# Reading an Interface Change by Change: A Nanobody against an Rrf2 Family Regulator

The target is a bacterial transcriptional regulator of the Rrf2 family, a group of DNA-binding proteins. The binder is a nanobody, numbered here sequentially along its chain. All structures and outcomes below are computed predictions; none was measured in an experiment.

Target sequence: MHITLEADYAVRIVNCLSQNRMRMDAKTIAANTGVTLRFSLKILRKLVAEGVVRSYKGTQGGYELARPASEISLGEVVEIVEGPITISRCVGSEDFQCTRVQDGECRFNKTYSEVAQMVREKLYNVHFGE

Starting design: DVQLVESGGGLVQPGGSLRLSCAASGDTDGIANMGWYRQAPGKQRELVATIGEKGFTYYADSVKGRFTISRDNAKNTVYLQMNSLRPEDTAVYYCNALTFDDDDELYDYWGQGTLVTVSS

The two are predicted to dock like this:
């Protein structure tokens, strides 16, 4: 499990939109967050595709949150850009060995899954606009 | 160009269930987000539920726990399972799709709507 630079930037972008309450263009978002314009557009596309951000065209266009900030969780923003939060690479991974496997997964994989779920639960209980 | 066709509306008693379907056809490769909106007479169209290309869902507070959105990407179809229906759910339900073209330009598409009436 890890939180990448892209996830950190996505959190900054959503937080920026939650605090401004106004539709903002990508250049303004980039300036306020310290994320490059290109990287901001990449992240905004992912957020639009998953319904966190709404995009508008035209001279008064830009981006805004698609729903109230208090209903957008930190966990969903992270997983939108990074995919599922996991700890284990047990299935075919070169990083560690299962101590015993008869018909499936390593015996440690259950513990790793439980820890990943605890992390997800914490992140999904934190919302923007708090 | 994307065409959206809703089905599954009708008359149902309070507490009943309906399942709406919305089939997308045409240039469907760019569909990123799909959802359901509703408009009661004399009211503004309001968001009901959305589902993204990675499967993240959102529900309006008024329908949480009663409605479930799902998506079959192989059929380019989105579903809205509506349980425990109430008279205030009476509205025309519209399917929406957000698409990105090859230049990442965003386009909205809307269906014609399907009427849901919840009445004893």
């Amino acid at each position: 499990m890890h939180i990448t630079l892209e996830a950190d930037y996505a959190v900054r972008i959503v937080n920026c939109l939650s605090q401004n309450r106004m539709r903002m263009d990508a250049k303004t978002i980039a300036a306020n967050t310290g994320v490059t314009l290109r990287f901001s557009l990449k992240i905004l596309r992912k957020l639009v595709a998953e319904g966190v951000v709404r995009s508008y065209k035209g001279t008064q266009g830009g981006y805004e949150l698609a729903r109230p900030a208090s209903e957008i969780s930190l966990g969903e923003v992270v997983e939108i850009v990074e995919g599922p939060i996991t700890i284990s690479r047990c299935v075919g991974s070169e990083d560690f060995q299962c101590t015993r496997v008869q018909d499936g997964e390593c015996r440690f994989n259950k513990t790793y899954s439980e820890v990943a779920q605890m992390v997800r639960e914490k992140l999904y209980n934190v919302h923007f606009g708090e | 160009d994307v065409q959206l066709v809703e089905s599954g509306g009708g008359l149902v008693q309070p507490g009943g269930s309906l399942r709406l379907s919305c089939a997308a056809s045409g240039d469907t490769d760019g569909i990123a987000n799909m959802g359901w909106y509703r408009q009661a007479p004399g009211k503004q169209r309001e968001l009901v539920a959305t589902i993204g290309e990675k499967g993240f869902t959102y529900y309006a507070d008024s329908v949480k726990g009663r409605f479930t959105i799902s998506r079959d990407n192989a059929k380019n179809t989105v579903y809205l399972q509506m349980n425990s229906l109430r008279p205030e759910d009476t509205a025309v339900y519209y399917c929406n799709a957000l698409t990105f073209d090859d230049d990442d330009e965003l386009y909205d598409y809307w269906g014609q709507g399907t009427l849901v009436t919840v009445s004893s």

The starting nanobody sat on the target with all three of its loops. In CDR1, A32 and N33 met the target's A49. In CDR2, E53 and K54 lay along the target's E50, F56 nestled among E50, E76, E79 and I80, and Y58 reached R67 and E71. In CDR3, F100 covered the target's R45, V48 and A49, L106 rested against V48 and S55, and D104 and D108 formed salt bridges with the target's R45 and R54. This design was the first reference. Each step below changed the current reference, and a changed design replaced it only if it was predicted to be better.

**1.** The change was Y107H, in CDR3. Y107 made only slight contact with the target's K57. The change was predicted to be neutral, and the reference stayed. H107 touched K57 just as lightly, so there was little interaction to gain or lose.

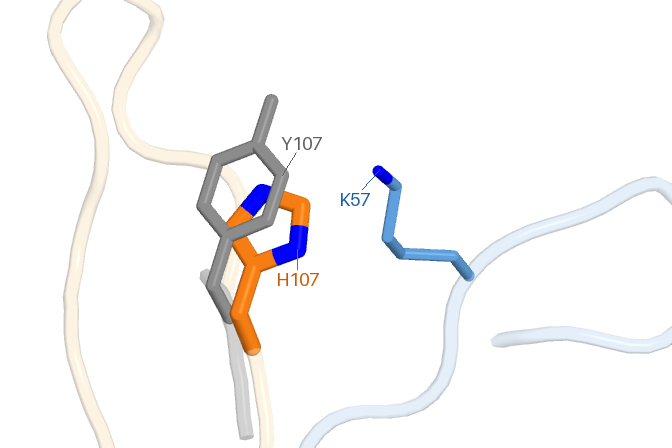
Y107H beside the target's K57, with the old side chain in gray, the new one in orange and the target in blue. Dashes in these pictures mark polar contacts in a single prediction; some don't hold up in repeat predictions, and the text doesn't count them.

**2.** The change was L98V, at the start of CDR3, where L98 grazed the target's R54. The result was a predicted gain, and L98V was carried forward in a new reference. V98 itself made only light contact, with the target's V48 and R54. Elsewhere, the binder's Y37 gained a hydrogen bond to R54, and E53 gained a backbone-to-backbone one with A49, while N33 lost its bond to the A49 backbone. The smaller side chain may have let its surroundings settle differently, though the direct contacts alone do not explain the gain.

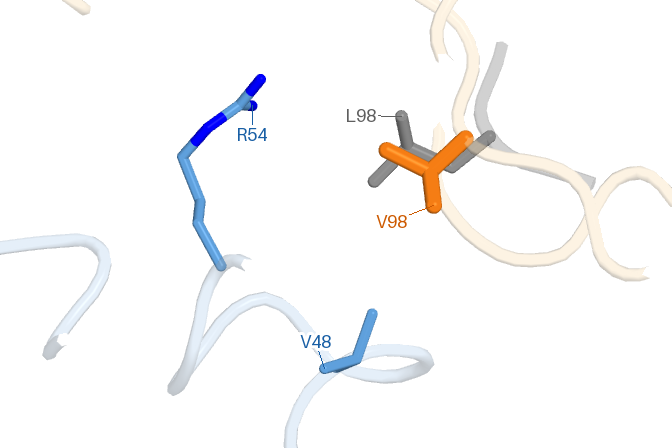
L98V, with the target's V48 and R54.

**3.** The change was Y59W, in CDR2. Y59 sat at the edge of the interface, just brushing the target's E71. This change was predicted to be neutral and was not adopted. W59 brushed E71 in the same way; the extra aromatic bulk apparently found nothing new to cover.

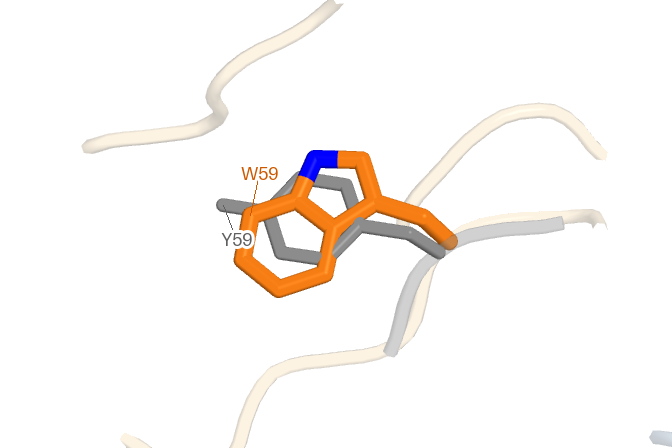
Y59W, where no target residue lies close enough to be drawn.

**4.** Two changes came together: N33M in CDR1 and K54W in CDR2. N33 lightly touched the target's V48, A49, E50 and G51. K54 lay against E50, bonded to it through its backbone, and used its side chain to bond to the backbone of I80. The pair was predicted to be deleterious, so the reference was kept. M33 did rest on A49, and W54 covered E50 and G83, but the side-chain bond to I80 was gone and the binder's E53 no longer pressed on A49. One plausible factor is the loss of lysine's positive charge beside the acidic E50, though the pair cannot be separated.

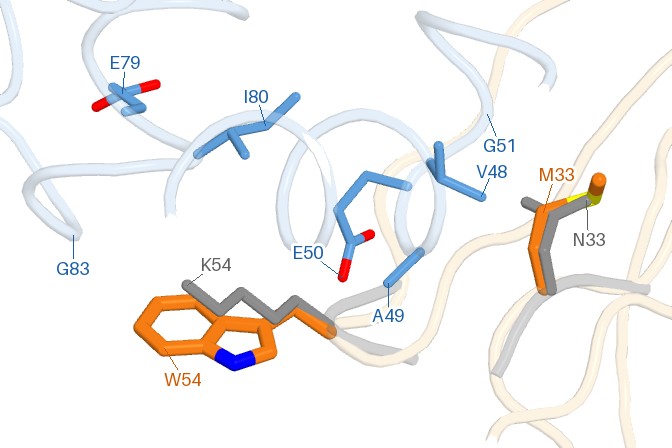
N33M/K54W, with the target's V48, A49, E50, G51, E79, I80 and G83.

**5.** The changes were D29A in CDR1 and L106A in CDR3. D29 had no steady contact with the target; L106 rested on V48 and S55 and bonded to K57 through its backbone. Together they brought a large predicted gain, and the double change became the reference. A106 kept the backbone bond to K57 but gave up the contact with V48 and S55, while the neighboring Y107 now lay against K57. The contacts do not fully explain so large an effect, and neither change can be credited alone.

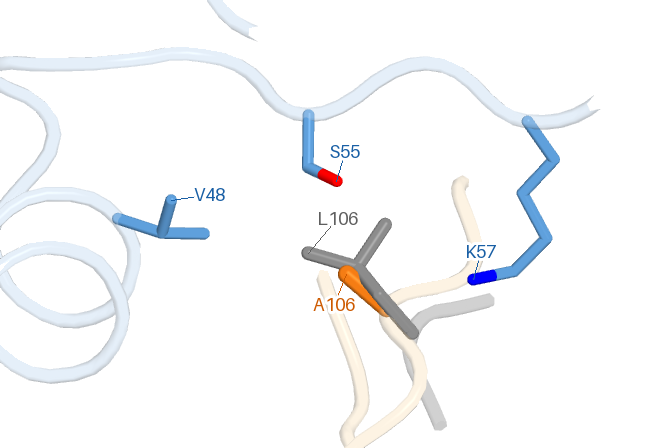
L106A, with the target's V48, S55 and K57.

**6.** The changes were G52N and Y58S, both in CDR2. G52 ran close to the target's A49 and E50 with only light contact, while Y58 covered R67 and E71 and hydrogen-bonded to E71. A large predicted loss followed, and the reference was unchanged. The model could not place this complex reliably, so no new contacts can be read. Serine is too small to replace tyrosine's broad ring, but the added side chain at position 52 may matter as much.

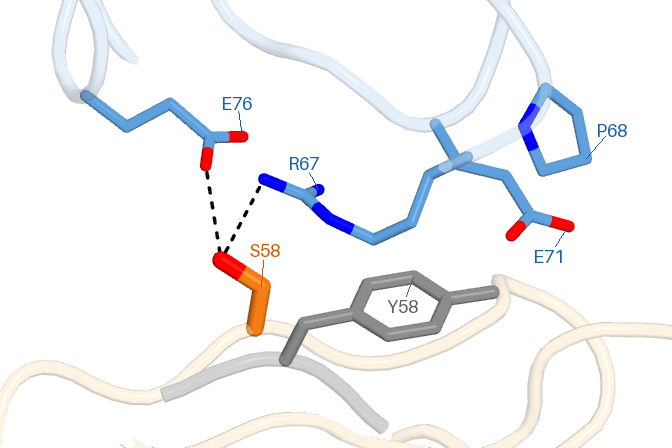
Y58S, with the target's R67, P68, E71 and E76.

**7.** The changes were A32G in CDR1 and F56Y in CDR2. A32 sat against the target's A49, and F56 filled the space among E50, E76, E79 and I80. The pair was predicted to be deleterious and was set aside. G32 hardly met A49. Y56 bonded to the backbone of E79 and still covered E79 and I80, but lost E50 and E76. New contacts from the binder's N33 to A49 and G51 did not make up the difference. Lost nonpolar contact at both positions is a likely contributor.

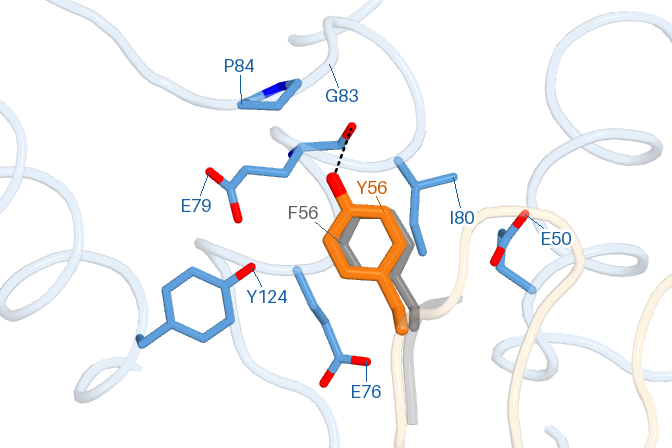
F56Y, with the target's E50, E76, E79, I80, G83, P84 and Y124.

**8.** The changes were Y59H in CDR2 and A106V in CDR3. Y59 brushed the target's E71, and A106 held its backbone bond to K57. The prediction was neutral, so the reference stood. H59 still brushed E71. V106 regained the contact with V48 and S55 but lost the bond to K57; the binder's N33 also bonded to the V48 backbone, and D61 moved against E71. Contact and bond at position 106 may simply have offset each other.

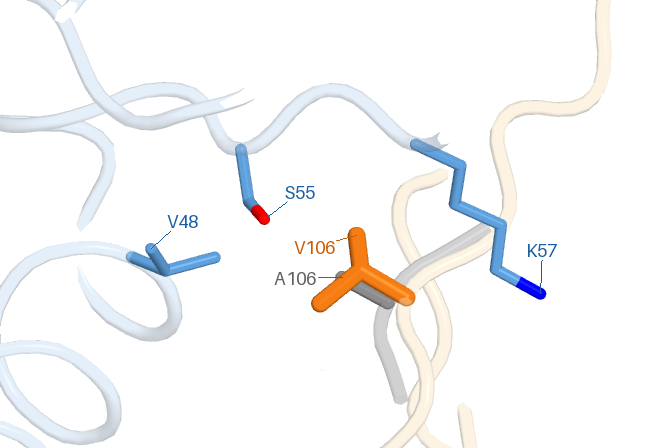
A106V, with the target's V48, S55 and K57.

**9.** The changes were F100I and D108E, both in CDR3. F100 covered the target's R45, V48 and A49, and D108 formed a salt bridge with R54. Together they were predicted to be neutral, and neither was carried forward. I100 covered the same three residues, and E108 kept the salt bridge. Both swaps were conservative, one greasy side chain for another and one acid for another, which fits the result.

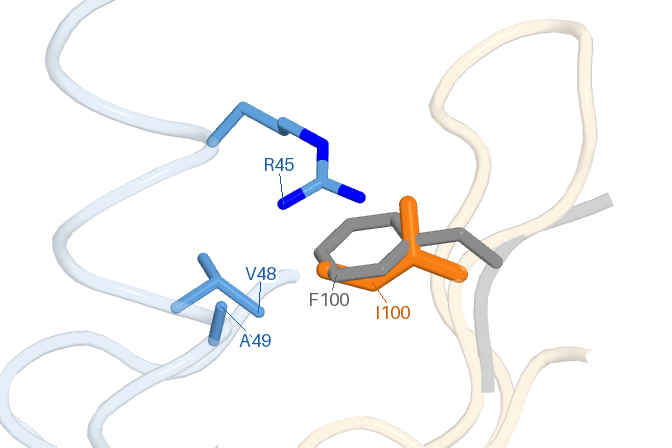
F100I, with the target's R45, V48 and A49.

**10.** The changes were G55H and F56H, neighbors in CDR2. G55 lightly touched the target's E50, while F56 sat among E50, E76, E79 and I80. The outcome was a predicted loss, leaving the reference in place. H55 touched E50 no more firmly, H56 lost E76, and the binder's K54 lost its bond to the I80 backbone. Histidine is smaller and more polar than phenylalanine, so it probably filled this site less well.

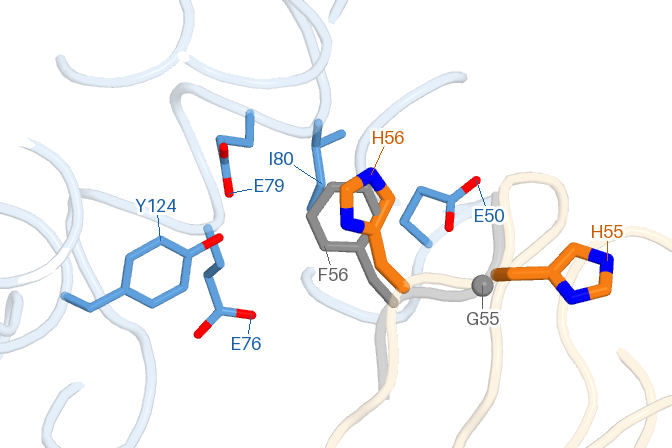
G55H/F56H, with the target's E50, E76, E79, I80 and Y124.

**11.** The changes were E53S and G55A, again in CDR2. In the reference, E53 formed a salt bridge with the target's R45, lay against A49 and made backbone bonds to A49 and E50, despite its like charge near E50. G55 only skimmed E50. The pair was predicted to be deleterious and was not kept. S53 bonded to E50 but lost both R45 and A49; A55 skimmed E50 as before. Serine has no charge to pair with R45, a likely part of the loss.

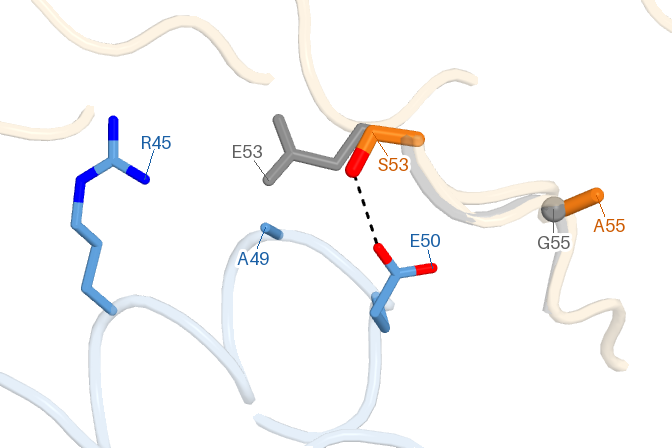
E53S/G55A, with the target's R45, A49 and E50.

**12.** The single change was G52D. G52 passed near the target's A49 and E50 with little contact. The result was a large predicted loss, and the reference held. Again the model gave no dependable placement, so the new contacts are unknown. Aspartate adds both bulk and a negative charge near E50; since the uncharged asparagine of step 6 also fared badly, bulk may be the shared problem.

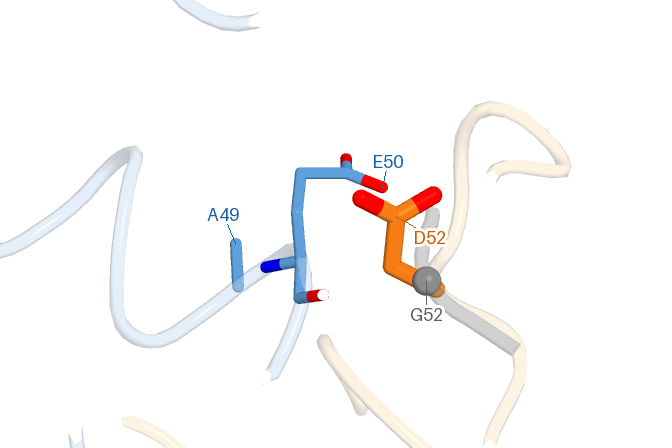
G52D overlaid on the earlier design's placement, with the target's A49 and E50.

**13.** The changes were K54N and F56N. K54 lay on the target's E50 and bonded to the backbones of both E50, through its own backbone, and I80, through its side chain; F56 filled its site among E50, E76, E79 and I80. A predicted loss resulted, and the reference did not change. N54 stayed on E50 with an added hydrogen bond but lost I80. N56 kept only a hydrogen bond to E50. A short polar side chain cannot cover what phenylalanine covered, which probably contributed.

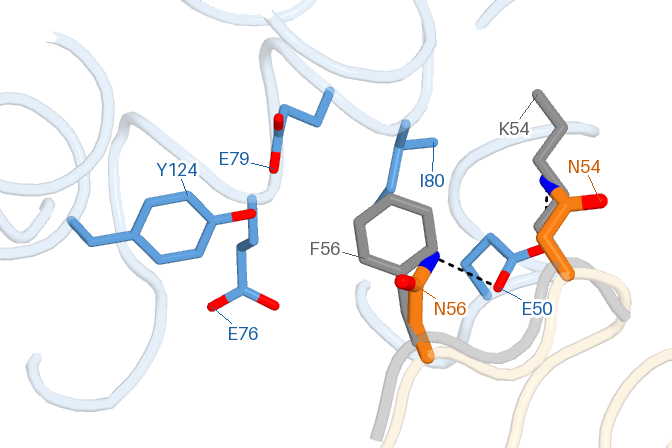
K54N/F56N, with the target's E50, E76, E79, I80 and Y124.

**14.** The changes were G52L and Y58A. G52 lay close to the target's A49 and E50, and Y58 covered R67 and E71 with a hydrogen bond to E71. The pair was predicted to be strongly deleterious and was dropped. No trustworthy placement came out of the model. Leucine is greasy where asparagine and aspartate are polar, yet all three failed to improve on glycine, which again points to size, although the loss of Y58 may have added to the damage.

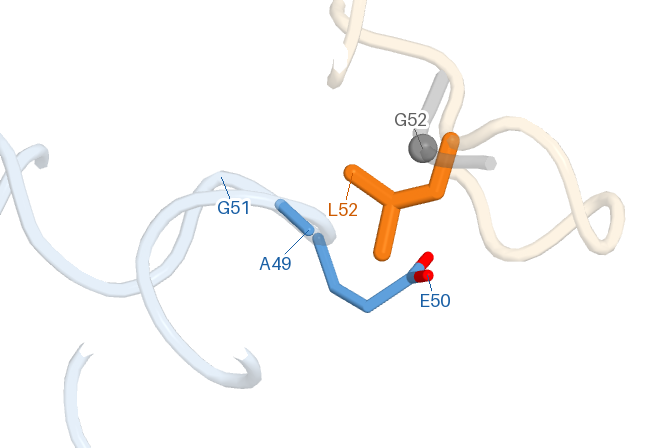
G52L overlaid on the earlier design's placement, with the target's A49, E50 and G51.

**15.** The changes were K54W and F56I. K54 held the target's E50 and the I80 backbone, and F56 lay among E50, E76, E79 and I80. This was a large predicted loss, and the reference remained. W54 kept E50 but not I80, and I56 kept only I80. The binder's E53 also lost its salt bridge with R45 and its contact with A49. Isoleucine lacks the broad, flat ring of phenylalanine, which may be why so little of the site stayed covered.

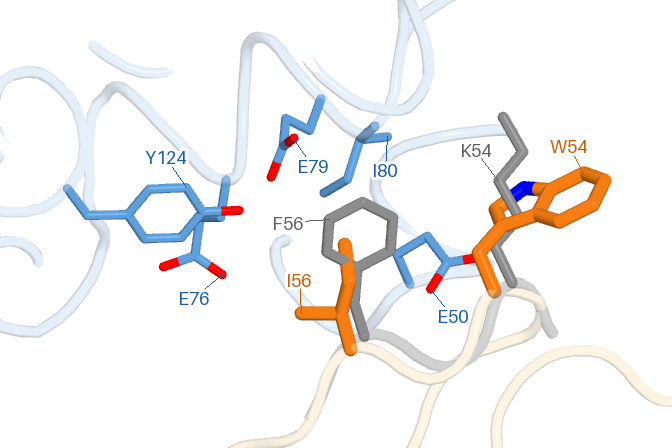
K54W/F56I, with the target's E50, E76, E79, I80 and Y124.

**16.** The changes were N33V in CDR1 and T57I in CDR2. N33 lightly touched the target's V48, A49, E50 and G51; T57 had no steady contact. The pair was predicted to be beneficial and became the new reference. V33 settled against A49, while I57 still met nothing steadily. A small nonpolar side chain plausibly suits A49 better than polar asparagine, but T57I was not tested apart from it.

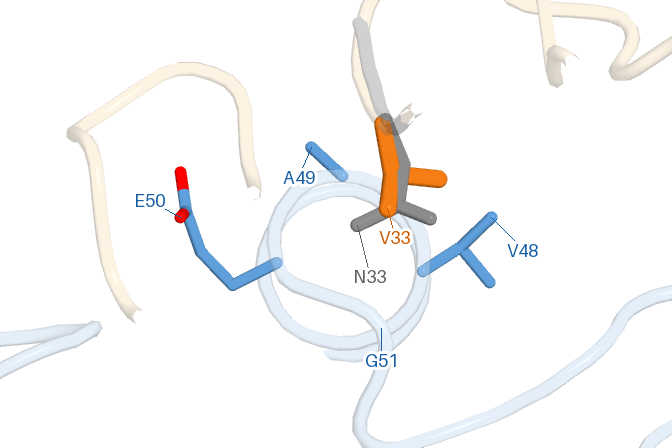
N33V, with the target's V48, A49, E50 and G51.

**17.** The changes were F56W in CDR2 and F100V in CDR3. F56 sat among the target's E50, E76, E79 and I80, and F100 covered R45, V48 and A49. The prediction was a large loss, so the reference was retained. W56 held E50, E79 and I80 but not E76, and V100 only grazed V48. The binder's E53 lost its salt bridge with R45, and K54 its bond to the I80 backbone, despite new contacts from V33 and L47. Valine is probably too short to cover what phenylalanine, or the isoleucine of step 9, could reach.

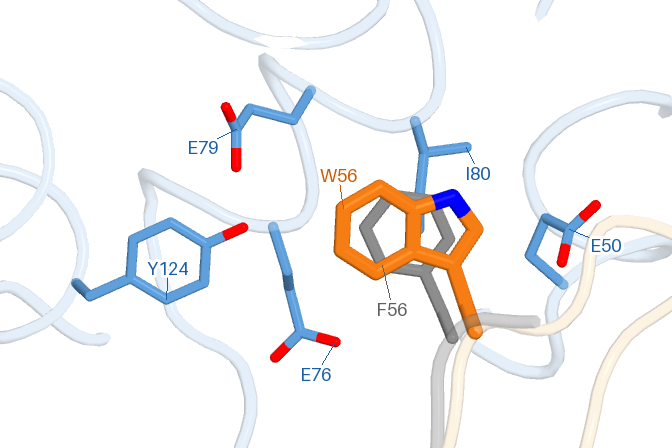
F56W, with the target's E50, E76, E79, I80 and Y124.

The best design overall was the reference set in step 16. It carries D29A, N33V, T57I, L98V and L106A, and is predicted to be a large improvement on the start, with a confidently modelled interface.

Final design: DVQLVESGGGLVQPGGSLRLSCAASGDTAGIAVMGWYRQAPGKQRELVATIGEKGFIYYADSVKGRFTISRDNAKNTVYLQMNSLRPEDTAVYYCNAVTFDDDDEAYDYWGQGTLVTVSS

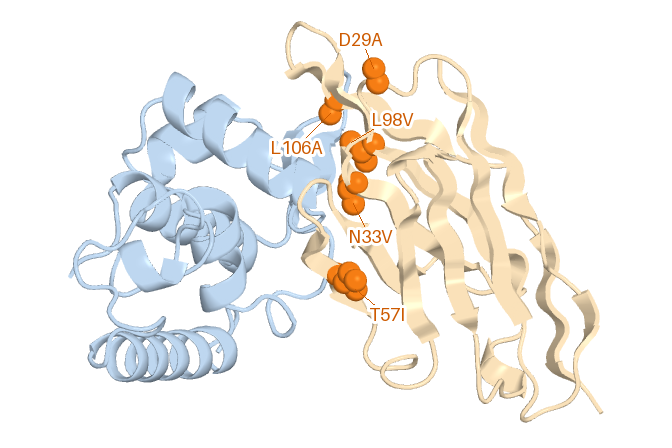
The whole final complex, with the target in pale blue, the binder in pale orange and the side chains that differ from the start as orange spheres.

**What this target wants from a binder.** The predictions favor a CDR2 that keeps glycine at position 52, where every larger residue went with a large loss, once on its own. They favor phenylalanine at 56, among the target's E50, E76, E79 and I80: tyrosine, histidine, asparagine, isoleucine and tryptophan all accompanied losses, though always with a second change. Lysine at 54, beside the acidic E50, and glutamate at 53, paired with R45, look worth keeping with the same caution, as does tyrosine at 58 over R67 and E71. In CDR3, position 100 needs a nonpolar side chain long enough to cover R45, V48 and A49. Acids at 104, 105 and 108 pair with the target's basic R45, K57 and R54; of these only 108 was varied, and glutamate served there as well as aspartate. Valine is favored at 98, and a small residue at 106 seems sufficient. In CDR1, valine at 33 is favored against A49, with its share of the gain unproven. Positions 59 and 107 tolerated the changes tried. Best avoided are bulk at 52, polar or poorly fitting replacements at 56, and the loss of charges that face an opposite charge on the target.